# Fitting a nanobody to a VOC domain-containing protein

How does a binder satisfy a surface where aromatic rings lie among charged side chains? Rings offer nonpolar area to bury, but charged groups give up water reluctantly and need partners in return. Our target, a VOC domain-containing protein, poses this problem on a patch of strands and loops.

Target sequence: MREYANQGKPVSEFKHVAPVFRVSDLDRSLSYYQSQLGFEVSFNHEGRYASVVRDGCHIHLKRASPPDRNQAAFEDEEHLDAYFEVHDAQDLASRLATAGATFSVPLRSQPYGKEFYVKDPDGYILGFVQSAVAQNT

Starting nanobody: QVQLVESGGGLVQAGGSLRLSCAASRSDVHLNLMGWYRQAPGKQRELVADIFDDDDIGYADSVKGRFTIARDNAKNTAYLQMNSLKPEDTAVYYCNALRPVNDVEQLWGQGTQVTVSS

Predicted starting complex, target first:
Amino acid sequence: MREYANQGKPVSEFKHVAPVFRVSDLDRSLSYYQSQLGFEVSFNHEGRYASVVRDGCHIHLKRASPPDRNQAAFEDEEHLDAYFEVHDAQDLASRLATAGATFSVPLRSQPYGKEFYVKDPDGYILGFVQSAVAQNT
Amino acid sequence: QVQLVESGGGLVQAGGSLRLSCAASRSDVHLNLMGWYRQAPGKQRELVADIFDDDDIGYADSVKGRFTIARDNAKNTAYLQMNSLKPEDTAVYYCNALRPVNDVEQLWGQGTQVTVSS
Repeated sequence: MREYANQGKPVSEFKHVAPVFRVSDLDRSLSYYQSQLGFEVSFNHEGRYASVVRDGCHIHLKRASPPDRNQAAFEDEEHLDAYFEVHDAQDLASRLATAGATFSVPLRSQPYGKEFYVKDPDGYILGFVQSAVAQNT
Repeated sequence: QVQLVESGGGLVQAGGSLRLSCAASRSDVHLNLMGWYRQAPGKQRELVADIFDDDDIGYADSVKGRFTIARDNAKNTAYLQMNSLKPEDTAVYYCNALRPVNDVEQLWGQGTQVTVSS
């Protein structure tokens, strides 16, 4: 079994991923991602294009009109723009709530783990999940 | 590994025109933004104009209506048409580009002198 996992296969083919969000007010978004979501700003080009990062997870933010979509339906159908696996969803949800993040889905338990969703100032939805421990036997 | 090569600077009389060009050394890399900064003696470098790969353009107020930026995405080349030049436009103009890898990589050209005589 283990021999098949290592026979001639690369360890990884992807280097990194960064969603690129179009935001109407970059200063507002940077403030929110830093103060409410705990990201750091790693790059900011003249308030037109920026990168925020936490634990090696990057989001790029471009000052532009956000995508036109039905936001109410998007939230009602629980769609996501990005999905983060985290170690402790309950602790993170508590800290983000104290920091003033806007939740679109409060912390809940699902068969696949504990999760919550937050909304950024342009309506982008970030999901956070603590995967269930592999204990289903 | 990607270099920006600038051209088109020089000496021009007030009211004249110049066209700056900035070409990336490789056309096979993604530069989502290209633009120019300028720096006059004793002043800080300031943004003049920039253009994203979707043609979203920004201008400094001091050049709006006189300068026009454009780009050719296939060649990774940007152009700055500078019309109605004034002595206060005298500066070294630096090409700038952003490569949106896993954090943003910022690239700079060598600079080209623009001198506007009164």

Every structure here, and every gain, loss or tie, is a computed estimate rather than a measurement. Numbering runs sequentially along each chain, without an antibody scheme. Target residues are labelled as such, and all others belong to the binder.

In the starting model, CDR2 faces the target's Arg48, Tyr49 and Lys62, while CDR3 covers target Phe43 and reaches toward target His16 and His58. Framework Tyr37 meets target His45 and Glu46. Each variant is compared with the parent, the best design so far.

## 1. Positions 52 and 57

Swapping phenylalanine 52 to methionine and isoleucine 57 to leucine hurts predicted binding. In the parent's CDR2, Phe52 lies against target Arg48, Tyr49 and Lys62, while Ile57 only grazes that arginine. The variant cannot be placed reliably. Losing the ring is a plausible cause, though the swaps are not separated.

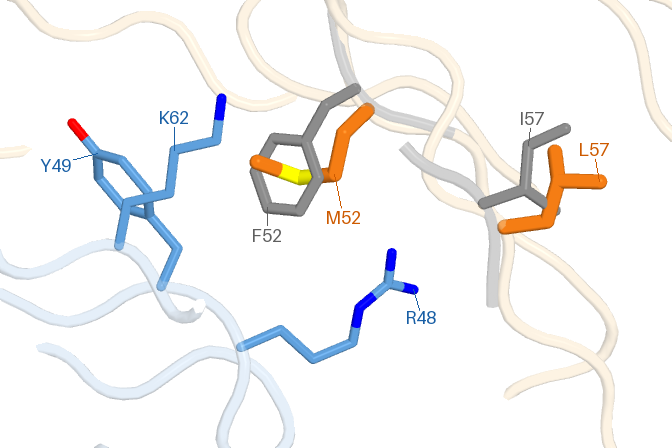
Phenylalanine 52 to methionine and isoleucine 57 to leucine near target Arg48, Tyr49 and Lys62, with old side chains gray, new ones orange and target residues blue. Here and below, any dashes link polar atoms that lie close in one sampled model; the text counts only contacts that most of the models share.

## 2. Position 33

With leucine 33 to proline, predicted affinity is roughly maintained. Either side chain rests against target His45 from CDR1. Elsewhere, gains such as a salt bridge from Asp56 to target Lys62 may offset hydrogen bonds lost by CDR3. The parent stays.

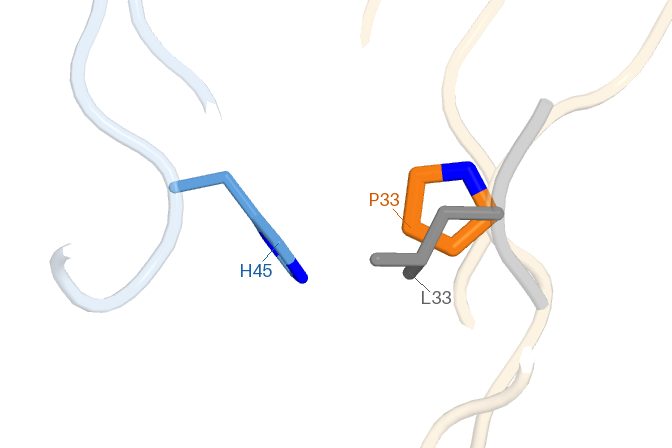
Leucine 33 to proline beside target His45.

## 3. Positions 100 and 102

Together, proline 100 to histidine and asparagine 102 to arginine are predicted to make the binder stick less tightly. In CDR3, Pro100 skims target Tyr49 and His60, and Asn102 hydrogen-bonds to target His16 and His58. Longer arginine may not reproduce those bonds, but the variant's placement is too uncertain to tell.

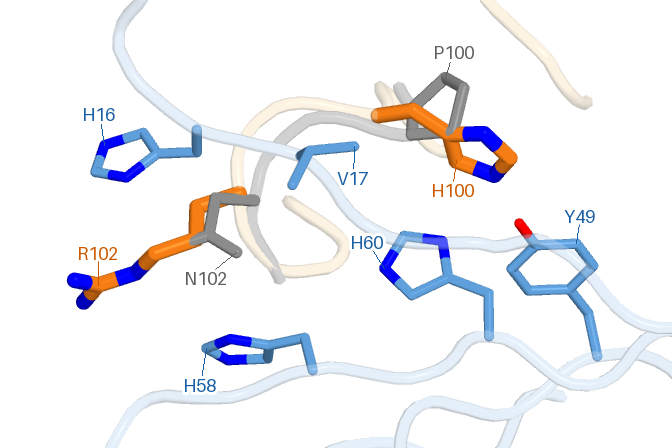
Proline 100 to histidine and asparagine 102 to arginine near target His16, Tyr49, His58 and His60.

## 4. Positions 56 and 100

Introducing aspartate 56 to tyrosine and proline 100 to leucine greatly improves predicted affinity. Position 56, in CDR2, gives up its salt bridge to target Arg48. The tyrosine instead touches target Arg22 and Ala64 and hydrogen-bonds to target Ser65, including its backbone. Leu100 covers target Phe43 and Tyr49, a natural setting for a hydrocarbon side chain.

The binder also shifts: Leu47 meets target Arg48, Asn96 and Gln106 bond to target His45, and Tyr37 loses its bond to target Glu46. Neither swap can take sole credit, and both enter the new parent.

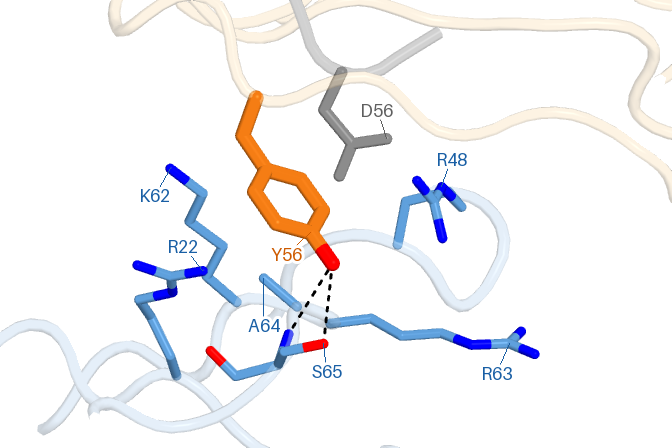
Aspartate 56 to tyrosine near target Arg22, Arg48, Ala64 and Ser65.

## 5. Position 106

I'd call glutamine 106 to histidine a winner for predicted binding. In CDR3, glutamine already touches and hydrogen-bonds to target His45. Histidine does both and also contacts target Phe43, so a polar ring appears to add packing without sacrificing the bond. His106 is carried forward.

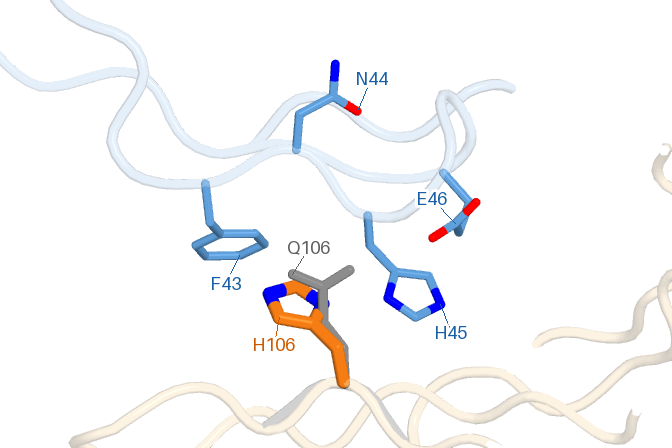
Glutamine 106 to histidine beside target Phe43 and His45.

## 6. Positions 33 and 102

Following leucine 33 to alanine and asparagine 102 to glutamine, predicted binding is sharply reduced. In this parent, Leu33 leans on target Arg48 and Asn102 has no lasting partner. Alanine may be too short to reach, but the variant yields no dependable complex to check.

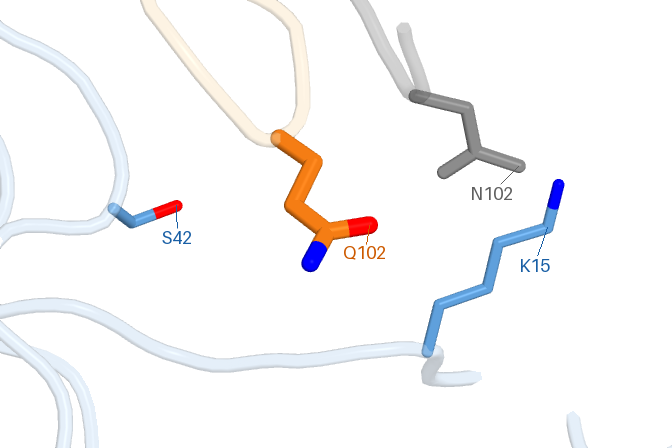
Asparagine 102 to glutamine near target Lys15 and Ser42, with the variant overlaid on the parent's pose.

## 7. Positions 52 and 56

Phenylalanine 52 to aspartate with tyrosine 56 to phenylalanine badly hurts predicted binding. Asp52 forms salt bridges with target Arg48 and Lys62, but the ring's packing, including against target Tyr49, disappears. Phe56 still touches target Ala64 yet lacks the hydroxyl to bond with target Ser65. New charge pairs apparently cannot repay the combined loss.

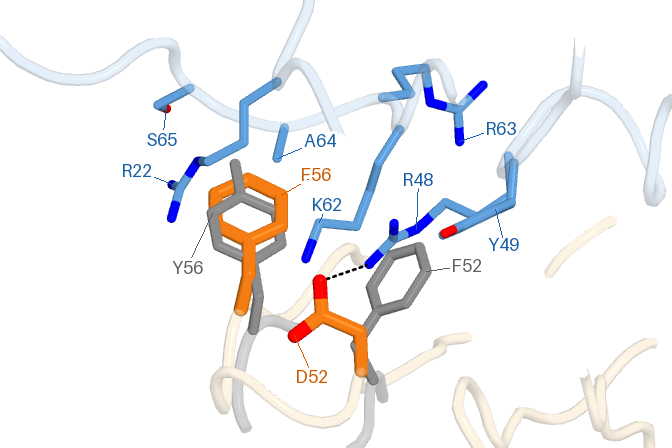
Phenylalanine 52 to aspartate and tyrosine 56 to phenylalanine near target Arg48, Tyr49, Lys62, Ala64 and Ser65.

## 8. Positions 50 and 97

With aspartate 50 to proline and alanine 97 to methionine, predicted affinity worsens greatly. Asp50, in CDR2, pairs with target Arg48, while Ala97, in CDR3, only brushes target His45. No trustworthy arrangement emerges. Proline removes the charge and may distort the backbone, though methionine's bulk could also contribute.

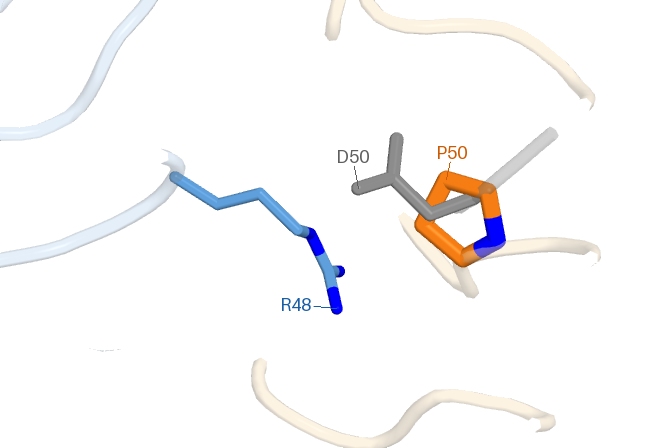
Aspartate 50 to proline beside target Arg48.

## 9. Position 106

Put simply, histidine 106 to lysine is expected to loosen the binder's hold. Lysine still touches target His45, but hydrogen-bonds to the backbone of target Asn44 instead and loses contact with target Phe43. A flexible, charged chain seems a poorer match for these rings.

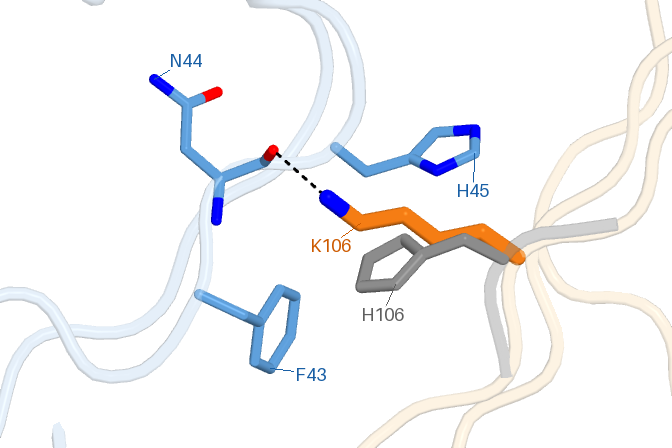
Histidine 106 to lysine near target Phe43, Asn44 and His45.

## 10. Positions 56 and 102

Introducing tyrosine 56 to aspartate and asparagine 102 to arginine severely compromises predicted affinity. Asp56 pairs with target Arg48 and Lys62, abandoning target Ala64 and Ser65, while Arg102 touches target His16. The binder slides toward its starting contacts, with Leu33 back on target His45 and Tyr37 bonded to target Glu46. This suggests that Tyr56 helps hold the parent's orientation.

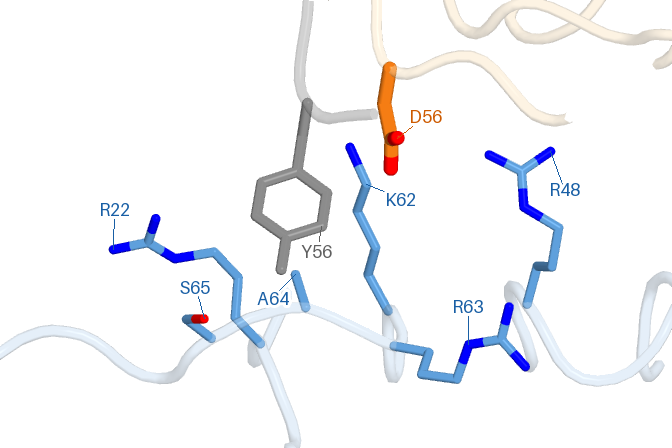
Tyrosine 56 to aspartate near target Arg48, Lys62, Ala64 and Ser65.

## 11. Positions 54 and 100

I'd call aspartate 54 to serine with leucine 100 to isoleucine a heavy loser for predicted binding. In CDR2, serine finds no steady replacement for the salt bridge to target Lys62. Isoleucine, branching closer to the backbone, leaves target Phe43 and Tyr49 and just grazes target His60. The binder shifts, and either loss could be responsible.

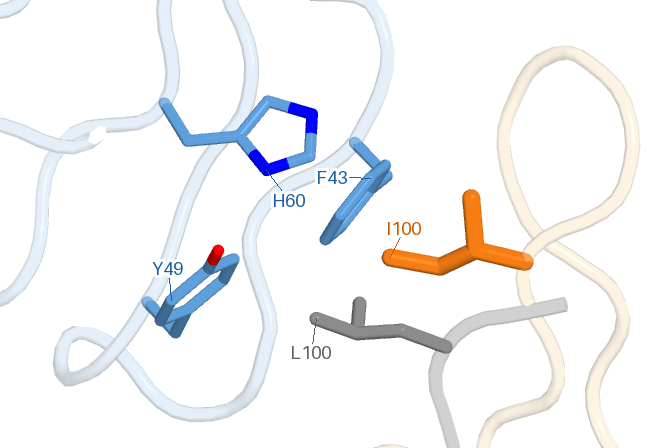
Leucine 100 to isoleucine near target Phe43, Tyr49 and His60.

## 12. Positions 96 and 100

Following asparagine 96 to tyrosine and leucine 100 to tryptophan, predicted binding is much reduced. Tyr96, in CDR3, touches target His45 without asparagine's hydrogen bond. Trp100 retains target Phe43 and Tyr49 and adds target His60. However, the binder moves, pulling Leu33 and Leu47 off target Arg48. The larger rings may gain local contact at the expense of overall fit.

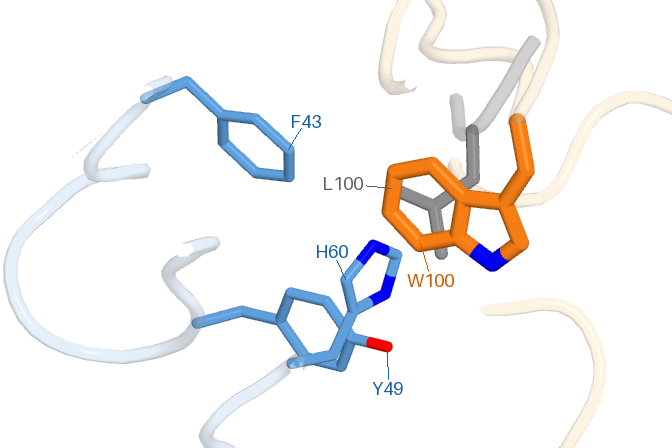
Leucine 100 to tryptophan near target Phe43, Tyr49 and His60.

## 13. Position 106

Swapping histidine 106 to arginine greatly hurts predicted binding. Arginine keeps a hydrogen bond to target His45 but loses the packing against it and target Phe43. Farther away, Tyr56 loses its bond to the backbone of target Ser65. As with glutamine and lysine, hydrogen bonding seems insufficient without histidine's compact ring.

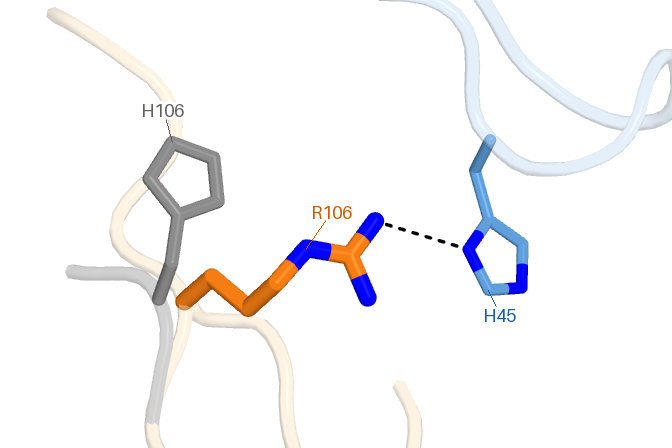
Histidine 106 to arginine beside target His45, with the parent overlaid on the variant's pose.

## 14. Position 52

With phenylalanine 52 to isoleucine, predicted affinity worsens markedly. The variant finds no convincing placement. This swap stands alone, and it suggests that greasiness is not enough between target Arg48, Tyr49 and Lys62. A flat aromatic face can meet both rings and cations, and methionine and aspartate also lack one.

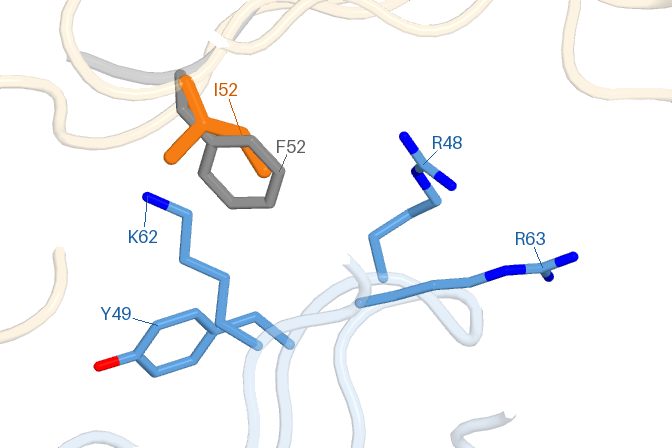
Phenylalanine 52 to isoleucine near target Arg48, Tyr49 and Lys62, overlaid on the parent's pose.

## 15. Position 50

Put simply, aspartate 50 to glutamine is predicted to make the binder stick far less tightly. Its position on the target becomes uncertain. Glutamine is polar but longer and, like proline, uncharged, so the likely cost is the salt bridge to target Arg48.

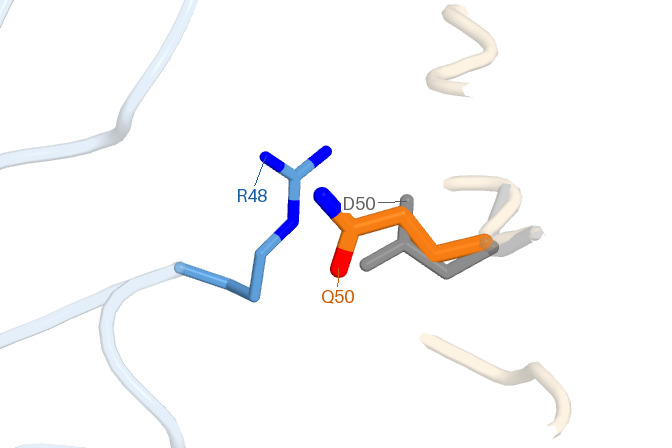
Aspartate 50 to glutamine beside target Arg48, overlaid on the parent's pose.

## 16. Position 96

Introducing asparagine 96 to arginine strongly compromises predicted affinity. The parent's short amide hydrogen-bonds to target His45, whereas the variant has no reliable bound geometry. Arginine, like tyrosine, may be too long to make that bond.

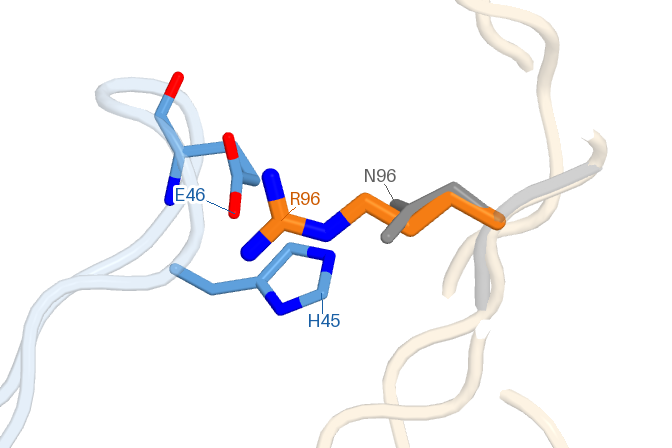
Asparagine 96 to arginine near target His45 and Glu46, overlaid on the parent's pose.

## 17. Positions 96 and 104

I'd call asparagine 96 to serine with valine 104 to leucine a major loser for predicted binding. Serine scarcely reaches target His45, and the hydrogen bond goes. In CDR3, Leu104 contacts target Phe43 as valine does, while Leu47 loses target Arg48. Position 96 may need a particular reach, although leucine's contribution is unresolved.

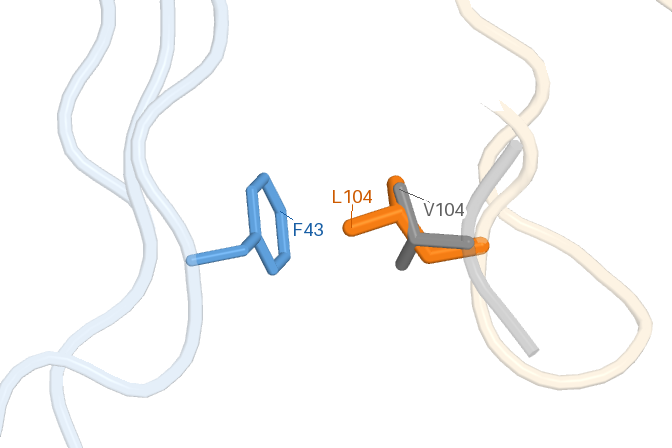
Valine 104 to leucine beside target Phe43.

## 18. Positions 56 and 97

Following tyrosine 56 to arginine and alanine 97 to proline, predicted binding is greatly reduced. The variant cannot be positioned with confidence. Arginine replaces the ring serving target Ala64 and Ser65 with a positive charge near target arginines, and proline may strain CDR3. Either could explain the result.

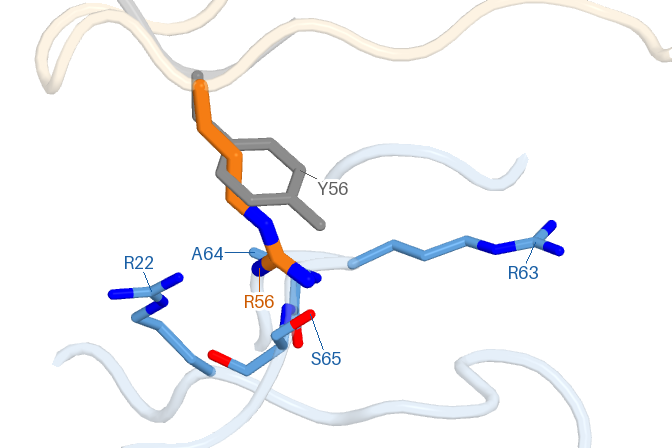
Tyrosine 56 to arginine near target Arg22, Arg63, Ala64 and Ser65, overlaid on the parent's pose.

## The resulting design

The best design is variant 5, carrying Tyr56, Leu100 and His106. It is predicted to bind far better than the start, with moderate confidence in the modelled interface.

Final sequence: QVQLVESGGGLVQAGGSLRLSCAASRSDVHLNLMGWYRQAPGKQRELVADIFDDDYIGYADSVKGRFTIARDNAKNTAYLQMNSLKPEDTAVYYCNALRLVNDVEHLWGQGTQVTVSS

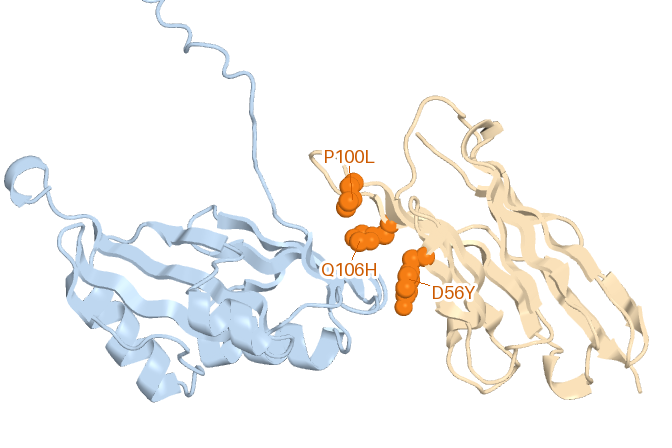
The whole final complex, with the target pale blue, the binder pale orange and side chains that differ from the start as orange spheres.

## What this target wants

At target Arg48 and Lys62, the predictions favor aspartates at binder positions 50 and 54, with an aromatic ring at 52 and Leu33 and Leu47 against the arginine. Position 56 appears to need tyrosine's ring and hydroxyl for target Ala64 and Ser65.

Over target Phe43 and Tyr49, they favor moderately sized hydrophobic side chains: Leu98, Leu100 and Val104. Target His45 suits Asn96 and the polar ring of His106. Framework Tyr37, Arg45 and Trp108 surround target Glu46, though none is varied here.

The evidence from single swaps is firmest for Asp50, Phe52, Asn96 and His106, while preferences at 54, 56 and 100 rest on paired swaps. The predictions discourage neutralizing position 50, removing the ring at 52, placing long cations at 96 or 106, and trading well-fitted rings for extra salt bridges.